Researcher: A tyrosine on an exposed strand, flanked by methionine and phenylalanine, marks this site on the Fibrobacter succinogenes major paralogous domain-containing protein from Bacteroidota.

The target sequence is: MVRRLTHIILTSGVFFILLSGCEKGEDPPPPVTDVDGNVYETVMIGNQVWMAENLRTTRLNDGSEIKLIEKNQEWNKTSDPALCWYNNDSSLFKVPYGALYNGYAATDEKICPAGWHVPDNEEWEQLIVFLGDSETAGGKLKVEGLSQWHSPNTGADNSSSFSALPAGMRYFEGSFSSLSYFTAYWSVNEADNASHYFISLSYLDSKANFSSKSKKHGFSIRCIRD

The starting minibinder, of 85 residues, is: MTKEEKRDKLQEFFLGFIQSDDDDDEKARMKRLEELIKEIKSSSSSSPSISEDLEKDLDSFFEEDEDFDEESLLRLLLRLLRIFE

The two are predicted to dock like this:
């Protein structure tokens, strides 16, 4: 295999990391920076460019603040864009897991950096079809191994470099659950006045699952380039 | 069942519920949950037990013959998960 031998020959320091994950392909797309100054790696998957990290902005791309809500009752009551950190602990969870946003934040046109947007259902479907189908694409999206995902982390190989981490969720009533077991990403599409679409991945299988639940849940956002 | 086994089965049920949408198998899912709760309650190994208040709320939920209330179920599932985390 020519690409493995080439990577070994090029450099010892830099290519040590590249040798462990060497692939034929192009350089990754340039990183993107949000208004808070967070820098996100990006990845090309098919003809789409995705953030390879969960959104962690505390401000819309016009600089206005997104409400940080720690108290459960306030989280449950709001119908405004809001964010939180898992277990209300940014020091442990802002990096690498990002923020959890309610469905109202996911529909705000300014939530992603300028030039990026929250994916719609069709864009999520195109990703899944490019990776195969809904039964196996989830494994290709998940970071492999058990350092962050609870065992068994079925089918996970991160072959897409999407690098999904098990960020858990916040319930509509404000409590947190499922860190290490589960992740979900909002779609921009509303299902009805109270419900919003999302894609989810689980430690138990290799599926990429579509569903809709209350806009008051807290899930991750992954932006896609315009 | 060990505490870990109870947690894993509850976690699996919870995620199956969150990932499902508009599922005609709702009655089967509720029957499976009821069976899982009976199994957890009958297991007296070193695991913590379900509180009397939660038992009453679970009994009331399964005795209702009304339409399924997703928010009430999610609140009950969260309380169950907390016991075995």
């Amino acid at each position: 295999m020519v690409r493995r031998l080439t990577h070994i020959i090029l450099t010892s320091g830099v290519f040590f990391i590249l040798l462990s994950g060497c692939e034929k392909g192009e350089d990754p797309p340039p990183p993107v920076t949000d208004v808070d100054g967070n820098v996100y790696e990006t990845v090309m998957i098919g003809n789409q460019v995705w953030m390879a990290e969960n959104l962690r902005t505390t401000r819309l791309n016009d600089g206005s603040e997104i409400k940080l809500i720690e108290k459960n009752q306030e989280w449950n009551k709001t119908s405004d864009p809001a964010l939180c950190w898992y277990n209300n602990d940014s020091s442990l969870f802002k990096v690498p897991y990002g923020a959890l946003y309610n469905g109202y934040a996911a529909t705000d046109e300014k939530i992603c950096p300028a030039g990026w947007h929250v994916p719609d259902n069709e864009e999520w479907e195109q990703l899944i079809v490019f990776l195969g189908d809904s039964e196996t694409a989830g494994g290709k999206l998940k970071v492999e191994g058990l350092s962050q995902w609870h065992s068994p982390n079925t089918g996970a190989d991160n072959s897409s470099s999407f690098s999904a981490l098990p960020a858990g969720m916040r319930y509509f009533e404000g409590s947190f659950s499922s860190l290490s077991y589960f992740t979900a990403y909002w779609s921009v599409n509303e299902a009805d006045n109270a419900s919003h679409y999302f894609i989810s991945l689980s430690y138990l299988d290799s599926k990429a699952n579509f569903s809709s639940k209350s806009k008051k849940h807290g899930f991750s956002i992954r932006c896609i380039r315009d | 069942m060990t505490k870990e086994e109870k947690r894993d089965k509850l976690q699996e049920f919870f995620l199956g519920f969150i990932q499902s949408d508009d599922d005609d198998d709702e009655k089967a899912r509720m029957k499976r949950l009821e069976e899982l709760i009976k199994e957890i309650k009958s297991s007296s190994s070193s695991s913590p037990s379900i509180s009397e208040d939660l038992e009453k709320d679970l009994d009331s939920f399964f005795e209702e013959d009304e339409d399924f209330d997703e928010e009430s179920l999610l609140r009950l599932l969260l309380r169950l998960l907390r016991i075995f985390e």

How do they meet?

Modeller: That tyrosine is the target's Tyr171. Binder helix 4 lies against it and Phe172, while helix 1 extends across Met169, Tyr181, Phe182 and Tyr203. Residues numbered above 85 always belong to the target, and all substitutions are in the binder. Both the structures and the binding changes are computed, not measured.

Researcher: With the starting design as the baseline, which way does binding move with Q11F and Q19S in helix 1?

Modeller: There is no clear predicted change, so the baseline stays. Phe11 rests against Ser178 and Tyr181 but gives up glutamine's hydrogen bond to Ser178 and its contact with Tyr203. The shorter Ser19 still bonds to Ser200, but loses Phe182 and the backbone bond to Asn209.

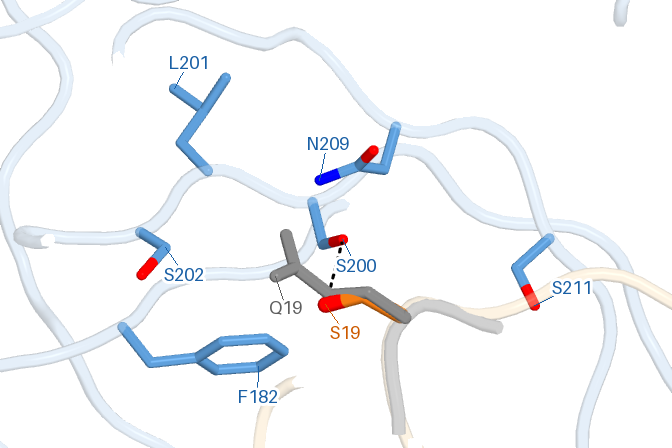
Q19S is shown with the old side chain in gray, the new in orange, and target residues including Phe182, Ser200 and Asn209 in blue. These views use one predicted model apiece and draw its polar contacts as dashes; the discussion ignores those that don't recur across predictions.

Researcher: How do E70L and L81H in helix 4 affect the favorability of binding?

Modeller: It is essentially unaffected in the model, and neither is kept. Leu70 trades a salt bridge to Lys213 for packing against Phe172, and His81 loses a faint contact with Ser177. Helix 1 gains contacts, which may help offset the lost charge pair.

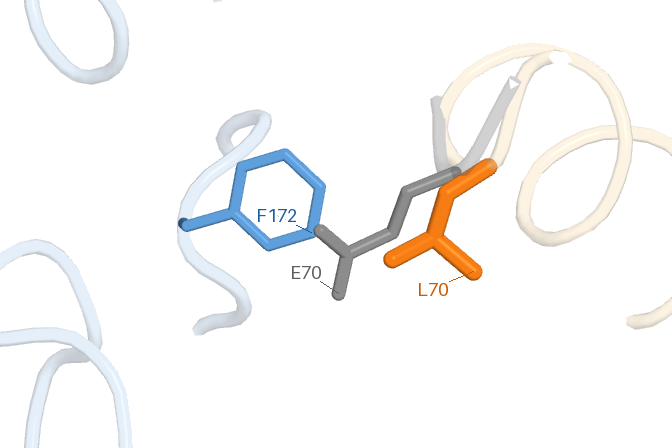
E70L is shown beside target Phe172, with the old binder laid onto the new pose.

Researcher: Is there any binding penalty from Q11D and I18Q in helix 1?

Modeller: Yes, a large predicted penalty, so both are dropped. No reliable bound arrangement emerges. In the baseline, Ile18 covers the nonpolar Met169 and Phe182, where burying a polar amide is plausibly costly, but the charged Asp11 could also be responsible.

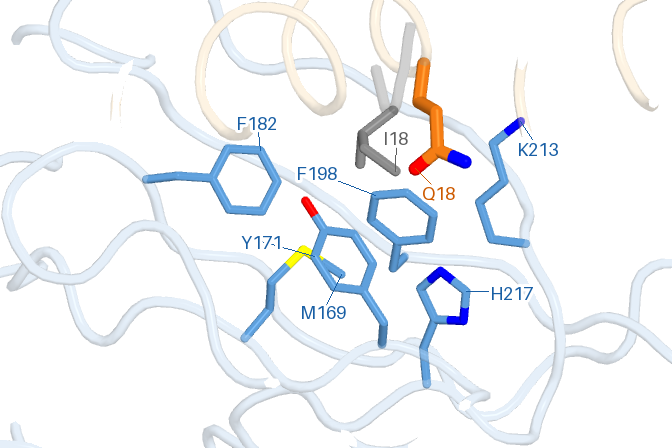
I18Q is shown among target Met169, Tyr171, Phe182 and Phe198.

Researcher: Is binding worse or better with F17W in helix 1 plus E71M and R75Q in helix 4?

Modeller: Neither; predicted binding is similar, and the baseline stands. Trp17 only grazes Lys213, as phenylalanine does. Met71 adds Glu173 to the existing Phe172 contact, while Gln75 loses arginine's light touch on both.

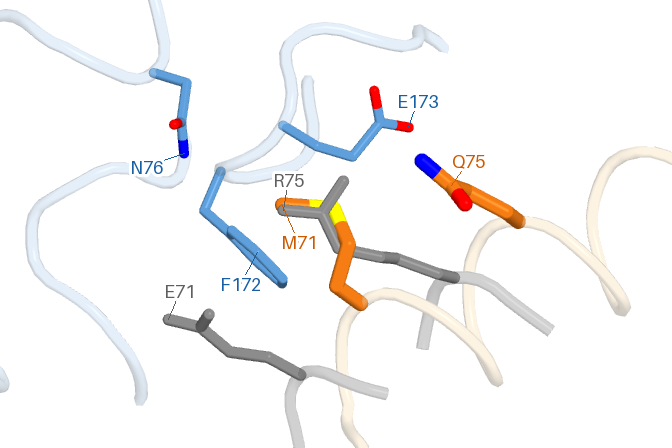
E71M and R75Q are shown near target Phe172 and Glu173.

Researcher: Does the variant with F17I and I18M bind less or more avidly than the baseline?

Modeller: More avidly, by prediction, and it becomes the baseline. Ile17 makes a backbone hydrogen bond to Lys213. Met18 keeps Met169 and exchanges Phe182 for Lys213, His217 and Phe219. A flexible, unbranched side chain may reach further across this patch, though the step isolates neither substitution.

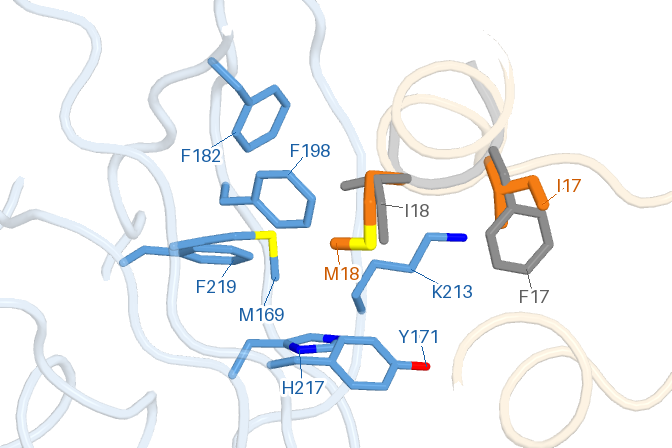
I18M and F17I are shown with target Met169, Phe182, Lys213, His217 and Phe219.

Researcher: Do R7W and M18S in helix 1 make this a better or a worse binder?

Modeller: A far worse one in the model, so neither is kept. The complex is too uncertain to read contacts from. Small, polar serine probably cannot replace Met18's packing against Met169 and Phe219, although Trp7, replacing an arginine that brushes Tyr181, may contribute.

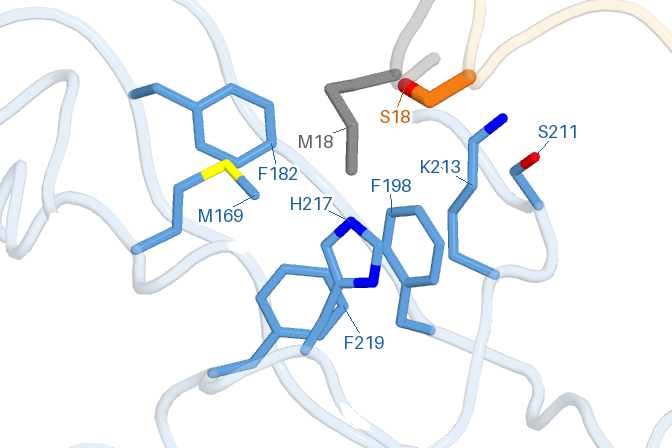
M18S is shown with target Met169, Lys213, His217 and Phe219.

Researcher: In which direction does binding go with D8E and Q11Y in helix 1 and L78F in helix 4?

Modeller: Predicted binding deteriorates sharply, and the baseline stays. Glu8 reaches Leu204, Tyr11 keeps the Ser178 hydrogen bond and adds Tyr203, and Phe78 spreads from Tyr171 onto Met169 and Ser177. However, binder Glu12 loses Leu204, Leu15 loses Tyr203, and Met18 loses His217. The larger side chains may be displacing their neighbors from a better fit.

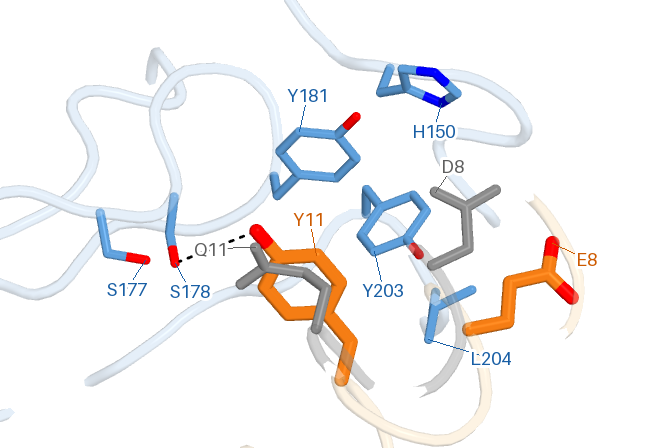
Q11Y and D8E are shown with target Ser178, Tyr181, Tyr203 and Leu204.

Researcher: What happens to the favorability of binding with F14M in helix 1, together with E71A and L81M?

Modeller: It stays about level in the prediction, and none is carried forward. Met14 lies against Tyr171 in place of Met169 and Ser177, and Met81 makes no lasting contact. Even the small Ala71 touches Phe172, suggesting that this contact needs little of the glutamate.

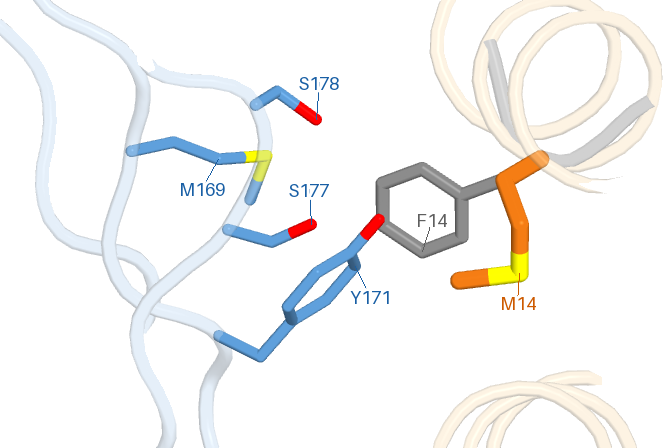
F14M is shown with target Met169, Tyr171, Ser177 and Ser178.

Researcher: Do E71L and R82Q in helix 4 carry any penalty?

Modeller: Yes, there is a computed penalty, so both are discarded. Leu71 still meets Phe172, and Gln82 skims Ser175 as arginine does. The contacts do not explain the decline.

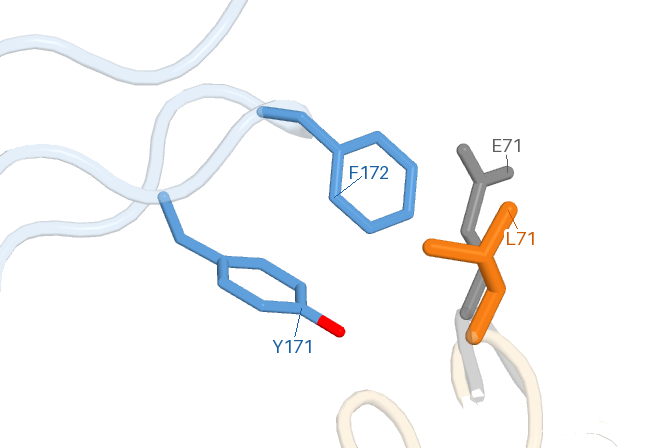
E71L is shown beside target Tyr171 and Phe172.

Researcher: Is binding worse or better with R7W and E71F?

Modeller: Much worse, as modelled, and the baseline holds. Trp7 settles against Tyr181 and Phe71 against Phe172, but binder Glu70 loses Lys213 and Arg75 loses Phe172. Pairing aromatic rings often helps, yet here their bulk may disturb how helix 4 sits.

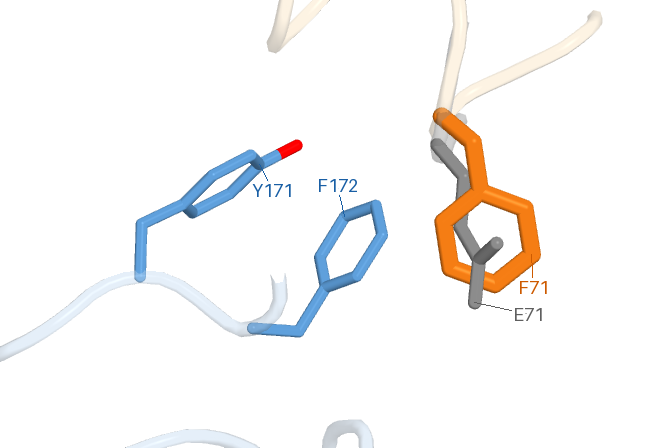
E71F is shown beside target Tyr171 and Phe172.

Researcher: With Q19N, and S20T in the loop after helix 1, is binding less or more avid?

Modeller: Less avid, by prediction, so neither stays. Thr20 preserves the backbone bond to Lys213. Asn19 keeps the Ser200 bond but loses Phe182 and the backbone bond to Asn209. Shorter reach is an incomplete explanation, since Ser19 loses the same contacts without a net penalty when paired with Q11F.

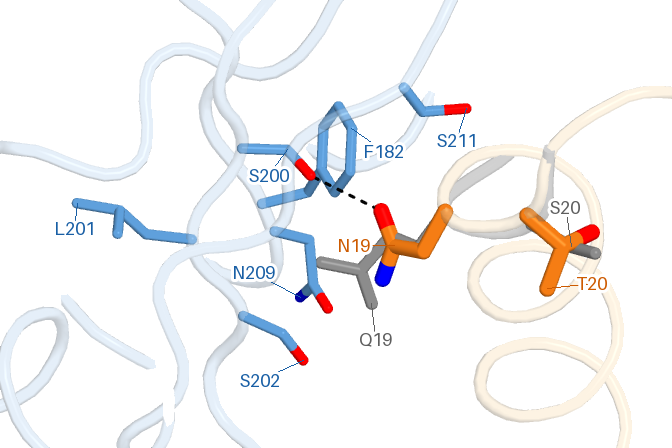
Q19N and S20T are shown with target Phe182, Ser200, Asn209 and Ser211.

Researcher: Do M18I and, in helix 4, L74S give a better or a worse binder?

Modeller: Neither; it is predicted to stay comparable, and the baseline is unchanged. Ile18 keeps Met169 and contacts Tyr171, Phe182 and Phe198 in place of methionine's other partners. Ser74 touches Tyr171 as leucine does. Position 18 seems able to use either hydrophobic side chain.

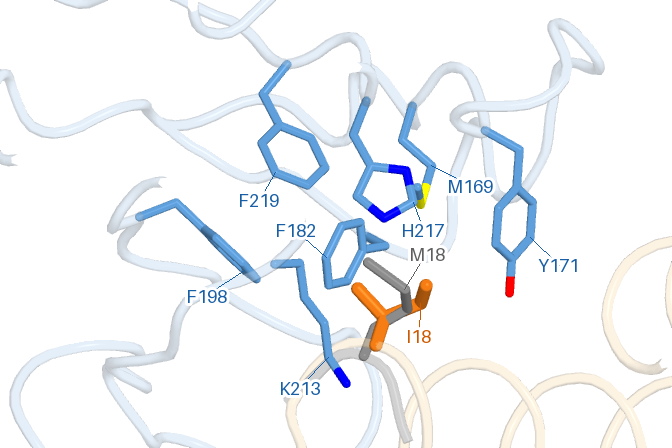
M18I is shown among target Met169, Tyr171, Phe182 and Phe198.

Researcher: Which way does binding move with Q11M and G16A in helix 1 and D22G in the following loop?

Modeller: Predicted binding improves, and all three enter the baseline. Met11 lies against Ser178 and Tyr181 without glutamine's hydrogen bond, while Met18 loses Lys213 and Phe219. Positions 16 and 22 have no stable target contact before or after, so the contacts leave the gain unexplained. Methionine may suit the Tyr181 ring, or alanine may steady the helix better than glycine.

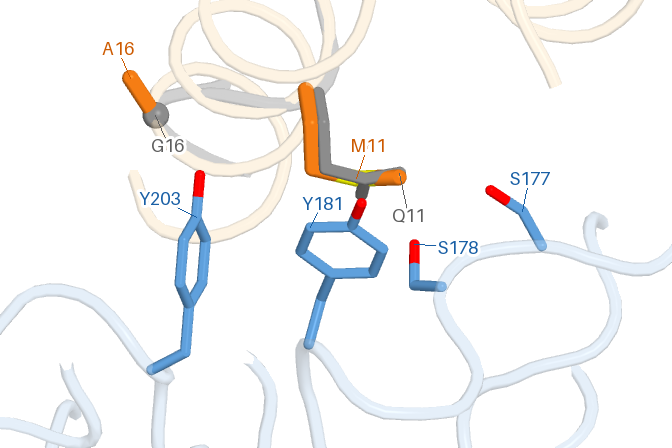
Q11M and G16A are shown with target Ser177, Ser178, Tyr181 and Tyr203.

Researcher: How is the favorability of binding affected by L74S and R75L?

Modeller: It goes up in the model, making this the baseline. Ser74 now hydrogen-bonds to Tyr171 as well as touching it. Leu75 packs against Tyr171 and Glu173, whereas arginine lies against Phe172. Binder Phe14 and Met18 also close in on Tyr171. Because L74S brings no net gain alongside M18I, any benefit from serine may depend on its neighbors.

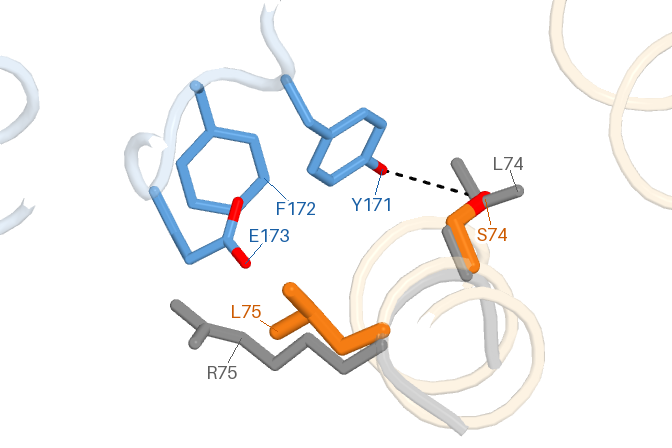
R75L and L74S are shown with target Tyr171, Phe172 and Glu173.

Researcher: Any penalty from F13V in helix 1, E26L in helix 2 and E71D?

Modeller: None is predicted, and no bonus either, so the baseline remains. Positions 13 and 26 make no sustained target contact in either form, and Asp71 retains Phe172. Binder Asp8 gains a hydrogen bond to His150 with no evident net benefit.

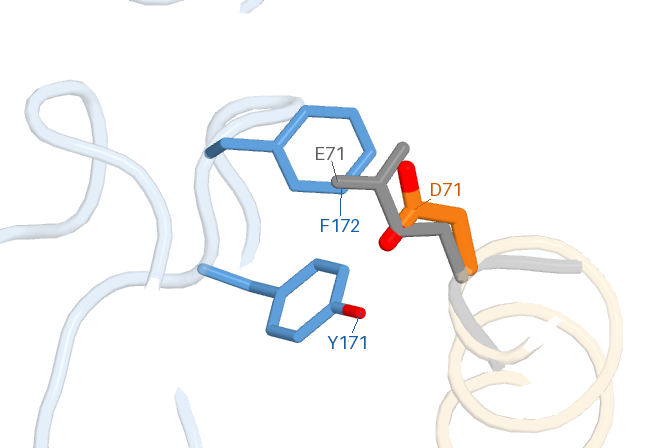
E71D is shown beside target Tyr171 and Phe172.

Researcher: Is binding worse or better with M11K, M18Q and E71I?

Modeller: Far worse, by prediction, and all are dropped. The binder cannot be placed with confidence. The step puts a charge where Met11 meets Tyr181, an amide where Met18 meets Met169, Tyr171 and Phe219, and a branched side chain beside Phe172. Every variant with a polar residue at 18 loses a dependable pose, which implicates that position without isolating it.

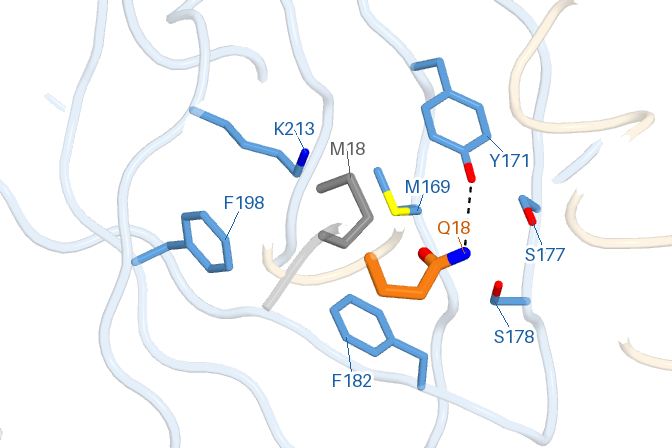
M18Q is shown among target Met169, Tyr171, Phe182 and Phe198.

Researcher: Which design is best overall?

Modeller: The one carrying Q11M, G16A, F17I, I18M, D22G, L74S and R75L. It has a confidently modelled interface and is predicted to bind far better than the start.

Its sequence is: MTKEEKRDKLMEFFLAIMQSDGDDDEKARMKRLEELIKEIKSSSSSSPSISEDLEKDLDSFFEEDEDFDEESLSLLLLRLLRIFE

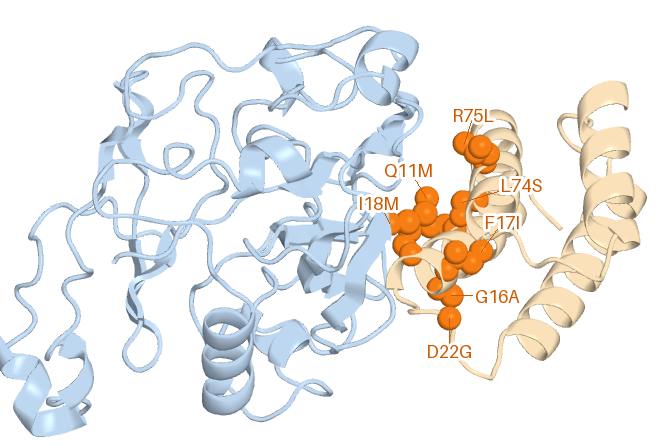
The final complex is shown with the target in pale blue, the binder in pale orange, and side chains that differ from the start as orange spheres.

Researcher: What does this target want from a binder?

Modeller: The predictions favor a hydrophobic face on helix 1, with Met11 against Tyr181, Phe14 against Met169 and Tyr171, and Leu15 across Tyr181, Phe182 and Tyr203. The clearest preference is for methionine or isoleucine at 18, beside Met169. On helix 4, they favor surrounding Tyr171 with a small hydrogen-bonding Ser74 and the aliphatic Leu75 and Leu78.

Polar contacts border this core. Binder Gln19 bonds to Ser200 and Asn209, while the target's Lys213 takes backbone bonds from Ile17 and Ser20 and a salt bridge from Glu70, though that bridge appears replaceable.

The predictions argue against polar residues at 18, and possibly against a charge at 11, which appears only alongside them. They also discourage enlarging positions 8, 11 and 78 together, tryptophan at 7, and Asn19 paired with Thr20. At 71, alanine, aspartate and methionine appear tolerated, whereas leucine, isoleucine and phenylalanine occur only in variants predicted to bind less well. Since every step combines substitutions, these preferences for individual positions remain inferences.